# Minibinder design against an actinomycete protein tyrosine phosphatase

This site on a conventional protein tyrosine phosphatase from Actinomycetes posed a problem of mixed chemistry. Its largely helical surface placed leucines, alanines and glycines beside acidic side chains and an arginine, so a binder had to cover nonpolar ground while accommodating nearby charges. All structures and outcomes here came from computational prediction, and real binding may differ.

Target sequence: MESVVVTAEFDLVQTLLRLPGHGPDAGVEHHVWPIPDGPLDGTQLAGVIRLAQAAAEALDDGRRVLVRCYHGYNRSGLVVAHALVRRGHTAERAIRLIRSRRSPWALHNELFVDYLRAGLPTARLLEELAE

Starting binder, 82 residues: RARAERRFRRAFRAAKNVLDALFDGVTFRLRPRRPGRGSRRAYATVELNGHTITIFFIFDDNDRVVDIFAHRDDDDDDFPFP

Predicted complex (target, then binder):
């Protein structure tokens, strides 16, 4: 995603890399949570979960949401796909939607696909059972 | 065969990494205990607050996870497969 869009079209922007000098315009909610395009530790995964939940809630409220990373649509794809799962999509459908809307190469990081198919859904189930 | 085994291990590893990060005091052991019949299944157990939780992973013919079930169990019950 490019820099020009943040000011006028979105109510919530989530940025998955550290960019110098980037700040939100007034009236645009901005979440910054840098993650690598590779294996994530637990703190990074917890942040992905929080971002996906916030994005899903914003979409349920009719807000316009942008999730951006530098290149490749792996990191943004991870957050968007999990947000769609939290909104009721299966992981498979969420992955297909992202690949059709952005690029067939989106989510080519198989580790992120495994997070979406197995890791994050398992954590959700255990969280429910731990209550 | 080798591809299927790698996918099972990757799914368990991803689940373990996420669970270890999000739950304090959890002992997590991903071990296949009862391969499914008629469909590809794998499962693991986790100990959480004195309870055993059984997690089932269901795979399609392409060795992709298509469903996950979990239930809290006591130590004496075998978990019936759906």
């Amino acid at each position: 995603m490019e820099s020009v869009v943040v000011t006028a079209e979105f109510d919530l922007v989530q940025t998955l890399l550290r960019l110098p000098g980037h700040g939100p315009d007034a009236g645009v909610e901005h979440h910054v949570w840098p993650i690598p395009d590779g294996p994530l530790d637990g703190t990074q995964l917890a942040g992905v979960i929080r971002l996906a939940q916030a994005a899903a809630e914003a979409l349920d409220d009719g807000r316009r949401v942008l999730v951006r990373c530098y290149h490749g649509y792996n990191r943004s794809g991870l957050v968007v796909a999990h947000a769609l799962v939290r909104r009721g999509h299966t992981a498979e459908r969420a992955i297909r939607l992202i690949r059709s809307r952005r690029s067939p190469w989106a989510l080519h990081n198989e580790l992120f696909v495994d997070y979406l198919r197995a890791g994050l859904p398992t954590a959700r189930l255990l969280e429910e059972l731990a209550e | 065969r080798a591809r299927a085994e790698r996918r099972f291990r990757r799914a368990f590893r991803a689940a373990k990494n996420v669970l270890d990060a999000l739950f304090d005091g959890v002992t997590f052991r991903l071990r296949p205990r009862r391969p499914g019949r008629g469909s590809r299944r794998a499962y693991a157990t986790v100990e959480l607050n004195g309870h055993t939780i059984t997690i089932f992973f269901i795979f399609d013919d392409n060795d992709r996870v298509v469903d996950i079930f979990a239930h809290r169990d006591d130590d004496d019950d075998d978990f019936p497969f759906p």

The binder met the target with its first helix, several strands and connecting loops. Every mutation was made in the binder, and each design was compared with the template, meaning the best design up to that point.

## Helix 1 and the neighboring strand

The first design combined A15E/I53E. Binder A15, in helix 1, had rested on target T122, and I53, in strand 3, on target L126 and L129. The pair was predicted to be deleterious. No reliable binding arrangement emerged, possibly because carboxylates are costly to bury against a mostly nonpolar surface, though neither mutation was tested alone.

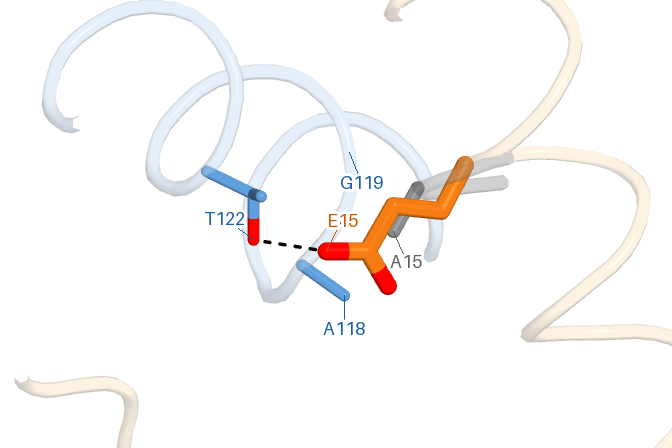
A15E near target A118, G119 and T122, with the old side chain in gray, the new one in orange and target residues in blue. Throughout, dashed lines are the polar contacts of just the one model drawn; the discussion ignores those that don't recur across predictions.

V18F replaced a helix 1 valine that lay against target L45, G119 and L120. This design ranked worse. The model could not place it with confidence, which suggested that an aromatic ring was too bulky for a spot so close to the target's backbone.

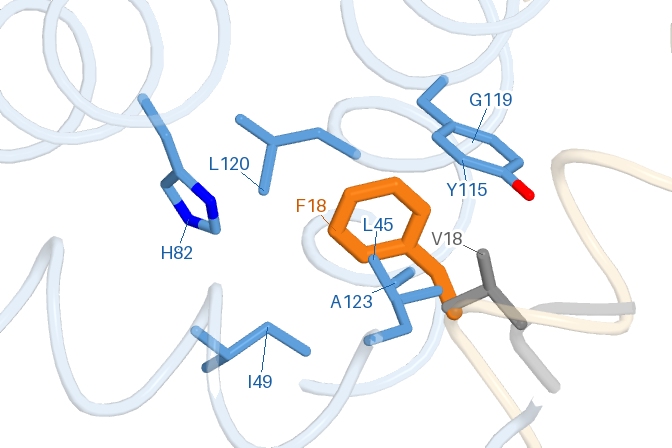
V18F among target residues including L45, I49, Y115, G119 and L120.

## Strands 2 and 4

In R1M/L48F, the binder's terminal R1 had made no lasting contact, while L48, in strand 2, had touched target A130. The design ranked better and became the template. M1 also stayed clear of the target, but F48 reached both L126 and A130. Wider nonpolar coverage by the ring was a plausible reason, although the two mutations were not separated. The gain came even though binder V65 lost its contact with target R117 and binder R72 lost its hydrogen bond to the backbone of target L129.

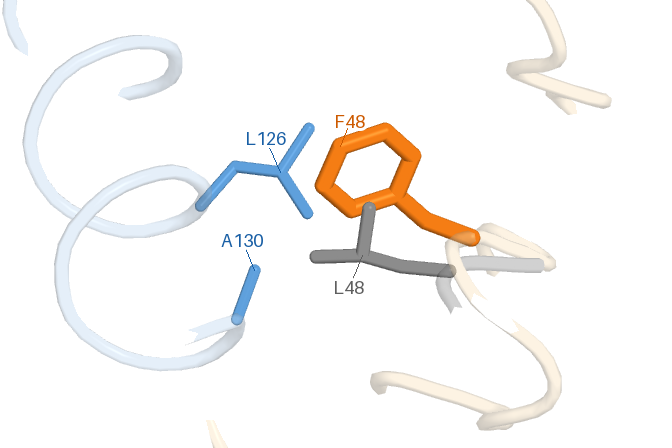
L48F beside target L126 and A130.

R72V changed a strand 4 arginine that now only grazed target L129. It was predicted to be deleterious. The valine did settle against L129, but helix 1 shifted: binder V18 traded target Y115 for L120, A14 and A21 gained contacts, and L22 lost target L45. These mixed changes did not clearly explain the result.

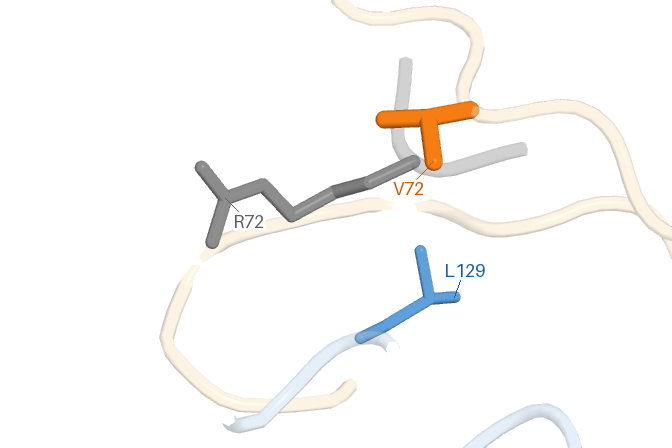
R72V next to target L129.

## The nonpolar patch under helix 1 and strand 3

V18L/I53Y enlarged two binder residues. V18 had been contacting target L45, Y115 and G119, and I53 target L126 and L129. The combination ranked worse than the template. Y53 kept the same partners, whereas L18 touched I49, G119 and L120. Binder L22 exchanged target L45 and A46 for I49, and F23 lost target L126. The extra bulk at either position may have unsettled the neighboring side chains.

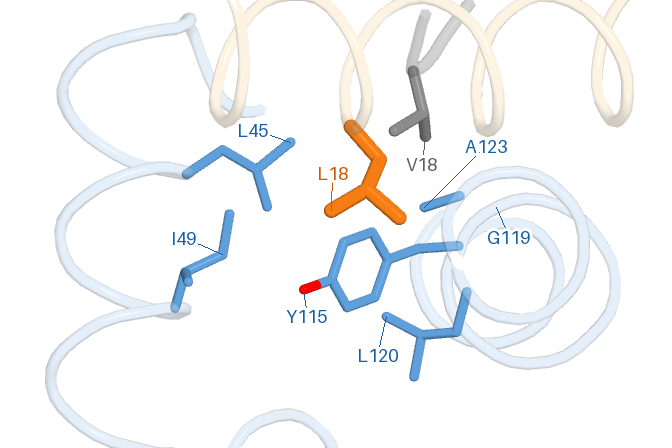
V18L with target L45, I49, Y115, G119, L120 and A123.

## Positions away from the target

R37A/F56A trimmed a loop arginine and a strand 3 phenylalanine, neither of which had engaged the target consistently. The change was predicted to be beneficial, and it was carried into the template. The alanines made no stable contacts either, and the only addition was binder L22 touching target I49. An indirect effect on the binder's fold was possible, but the contacts offered little explanation.

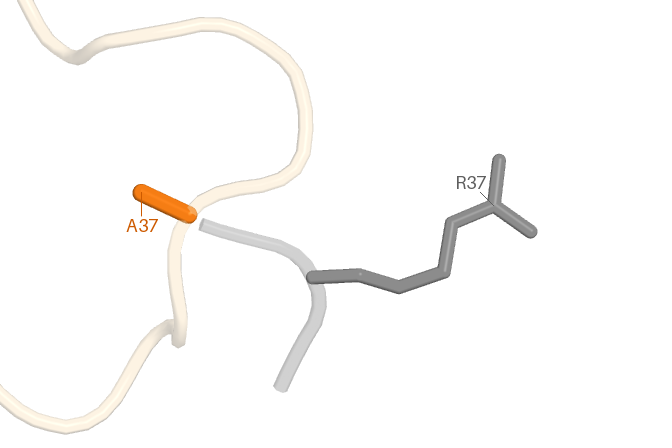
R37A, with the old binder overlaid on the new pose and no target residue near enough to be drawn.

## Polar groups around the nonpolar patch

A15S added a hydroxyl to the binder alanine that sat against target A118 and T122. The prediction was neutral, and the template was kept. S15 stayed on T122 and formed a hydrogen bond to it, which perhaps only repaid the cost of taking the hydroxyl out of water.

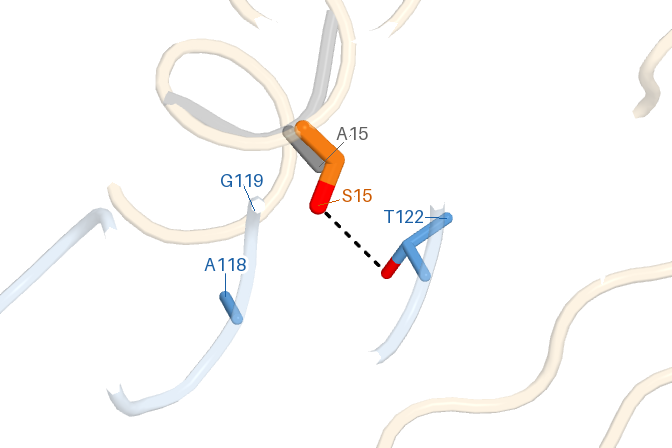
A15S facing target A118, G119 and T122.

F23R/R64Q altered two binder loop residues. F23 had covered target A123, L126 and E127, and R64 had lain against target R117, bringing two positive charges together. This design ranked far worse. Q64 still touched R117 without the charge conflict, but R23 found no lasting partner. Along helix 1, binder V18 lost target Y115, L19 lost T122 and L22 lost A46, while a few other contacts formed. Removal of the ring was a likely cause, though a contribution from R64Q could not be excluded.

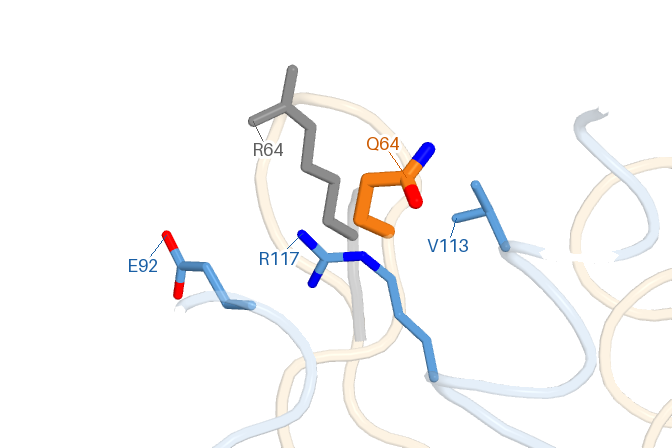
R64Q near target E92, V113 and R117.

R10F replaced the helix 1 arginine that formed salt bridges with target E110 and D114. The mutation was predicted to be deleterious. F10 held no consistent contact with the target, presumably because a neutral ring could not pair with the two carboxylates.

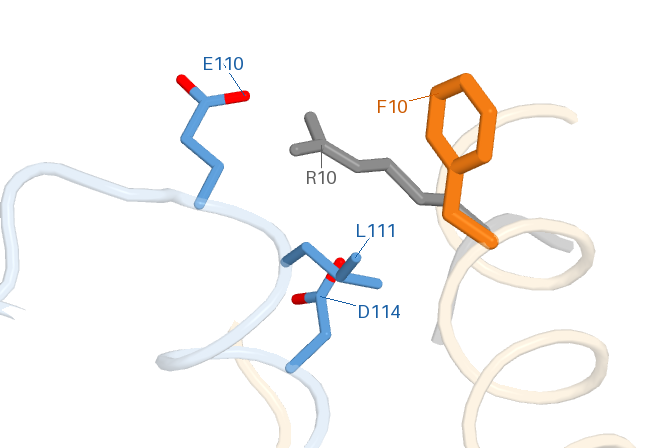
R10F opposite target E110, L111 and D114.

## Nonpolar side chains on the strands

I68S shortened a strand 4 isoleucine that had leaned on target A118, P121 and L125. It ranked worse. The serine only brushed P121 and L125, and a new contact between binder A70 and target L129 evidently did not compensate. A small polar side chain probably left this hydrophobic spot poorly covered.

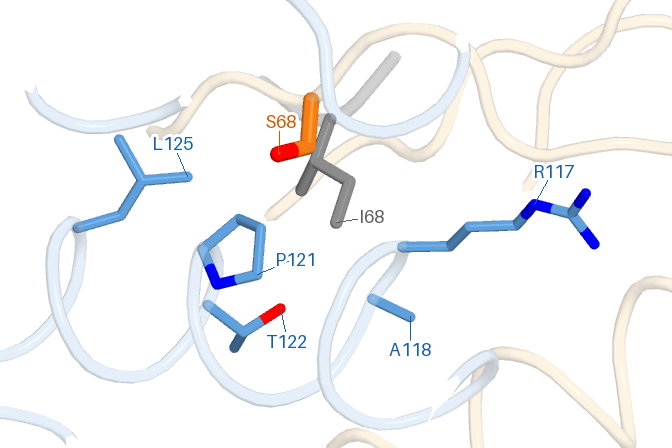
I68S with target R117, A118, P121, T122 and L125.

F48E put a carboxylate in place of the binder ring that spanned target L126 and A130. The predicted effect was deleterious. E48 did not stay on the target, and binder F23 lost target L126, although I53 gained it. Together with the earlier L48F design, this suggested that the position was best filled by a nonpolar group.

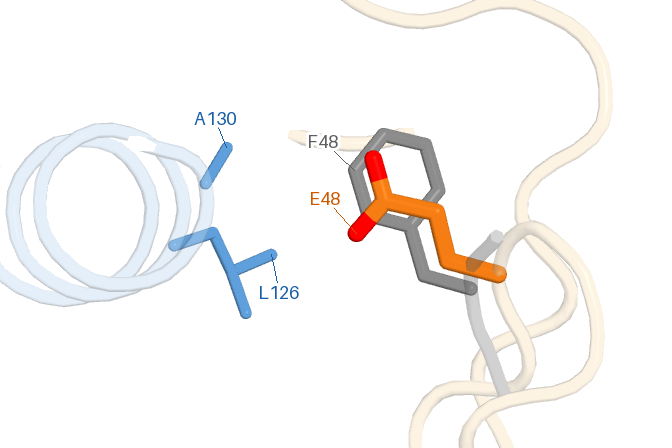
F48E beside target L126 and A130.

## The surface around target G119

In A15T/V66Y, binder A15 had touched target A118 and T122, while V66, in strand 4, had no regular partner. The design ranked about level with the template and was not adopted. T15 contacted G119 and T122, Y66 remained off the target, and binder V65 gained a backbone hydrogen bond to target R117. As with serine, a small uncharged residue appeared to be tolerated at position 15.

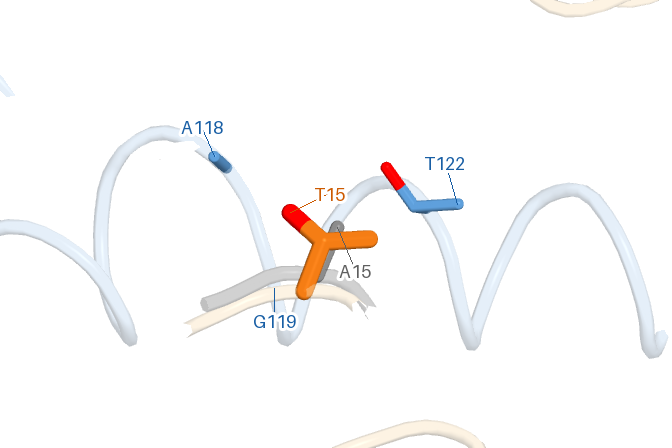
A15T facing target A118, G119 and T122.

V18R introduced a long, charged side chain where the binder's valine met target Y115 and G119. It ranked far worse. The prediction yielded no dependable complex, probably because the snug, nonpolar site offered neither room nor a countercharge. Every replacement tried at position 18 was larger than valine, and all appeared in designs that ranked worse.

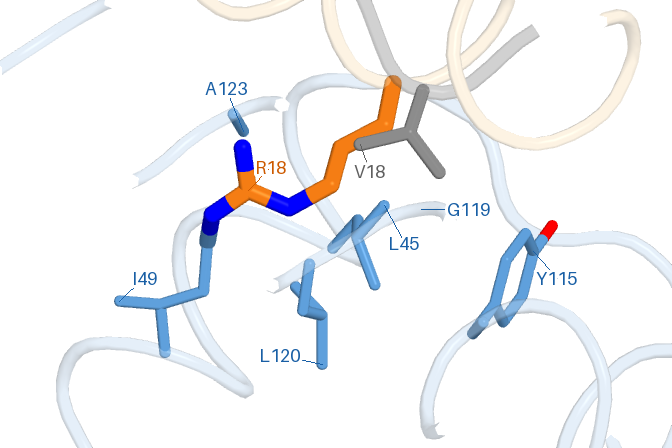
V18R among target L45, I49, Y115, G119, L120 and A123.

## Strand 4 and the binder's loops

R64M/A70P changed the binder arginine lying against the like-charged target R117, along with a strand 4 alanine that touched target L125. The pair was predicted to be deleterious. M64 made only glancing contact with V113 and R117, and P70 remained on L125. Binder I68 lost L125, while I55 gained it, A21 reached target L45 and V65 formed a backbone hydrogen bond to R117. Proline lacks a backbone NH and may have distorted the strand, but the loss of arginine could also have mattered.

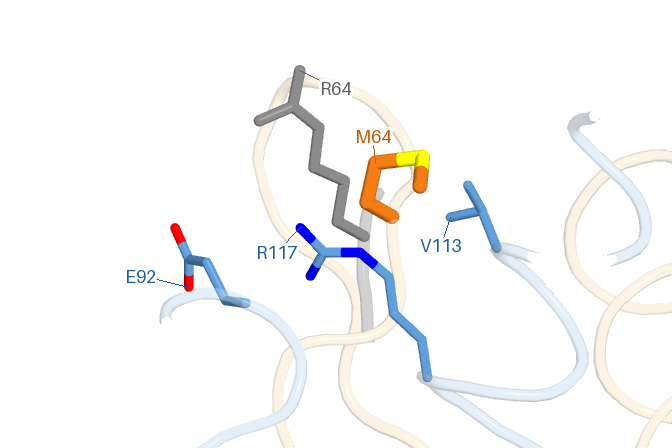
R64M near target E92, V113 and R117.

I68V removed one carbon from the binder isoleucine contacting target A118, P121 and L125. The design ranked better and became the new template. V68 gave up A118 but retained P121 and L125. Given the serine result, the site seemed to favor a compact side chain that was still hydrophobic and β-branched, as suits a strand.

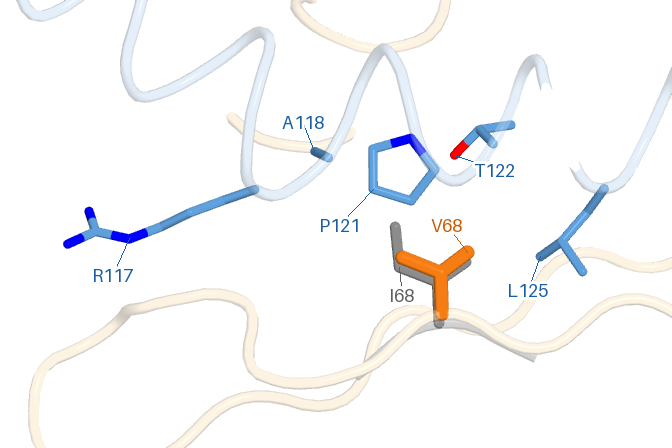
I68V with target R117, A118, P121, T122 and L125.

F23L/V65I kept two loop positions hydrophobic. Binder F23 had covered target A123, L126 and E127, and V65 had touched target R117. The result ranked far worse than the template. L23 held L126 and E127 but missed A123, while I65 added A118. Binder L22 lost target L45 and A46, R64 lost target E92, and I53 gained target L126. Both designs that replaced F23 fell sharply, hinting that the ring helped seat the end of helix 1, although each carried a second mutation.

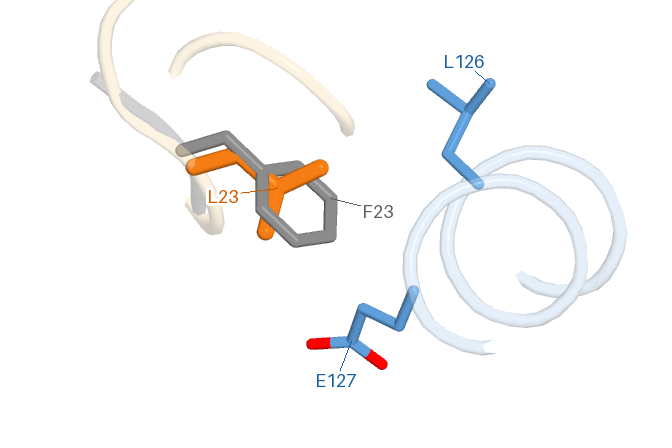
F23L beside target L126 and E127, with the old binder overlaid on the new pose.

## What the target favors

The best design carried R1M/R37A/L48F/F56A/I68V and ranked far better than the start, with a confidently predicted interface.

Its sequence: MARAERRFRRAFRAAKNVLDALFDGVTFRLRPRRPGAGSRRAYATVEFNGHTITIAFIFDDNDRVVDVFAHRDDDDDDFPFP

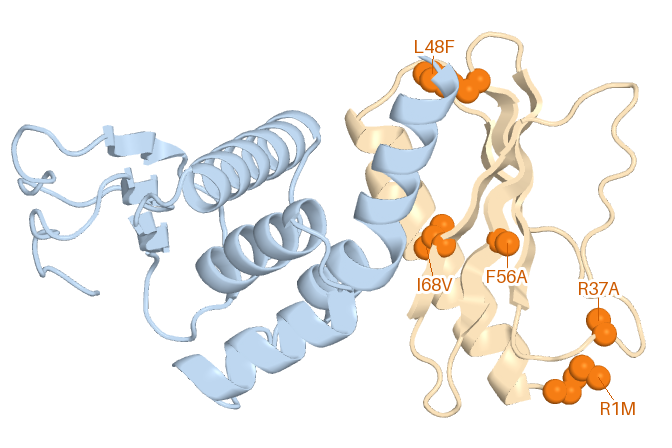
The final complex, with the target in pale blue, the binder in pale orange and side chains that differ from the start as orange spheres.

The predictions favored a closely fitted hydrophobic center. Binder V18 lay on target Y115 and G119, L22 on L45, A46 and I49, and L19, F23, V46 and F48 gathered around target L126. Valine was preferred at binder position 18, a small uncharged residue suited 15, and the best design had phenylalanine at 23 and 48. On the strands, nonpolar I53 and I55 covered target L129 and T122, and valine was the best residue tried at 68, against target P121 and L125.

At the rim, the predictions favored keeping binder R10 for target E110 and D114, and R72, which in the best design hydrogen-bonded to the backbone of target L129. Binder R64 formed a salt bridge with target E92 there, and neither design that removed it improved, despite its closeness to target R117. The predictions argued against charges on the nonpolar patch, extra bulk at position 18, serine at 68 and hydrophobic replacements for the rim arginines.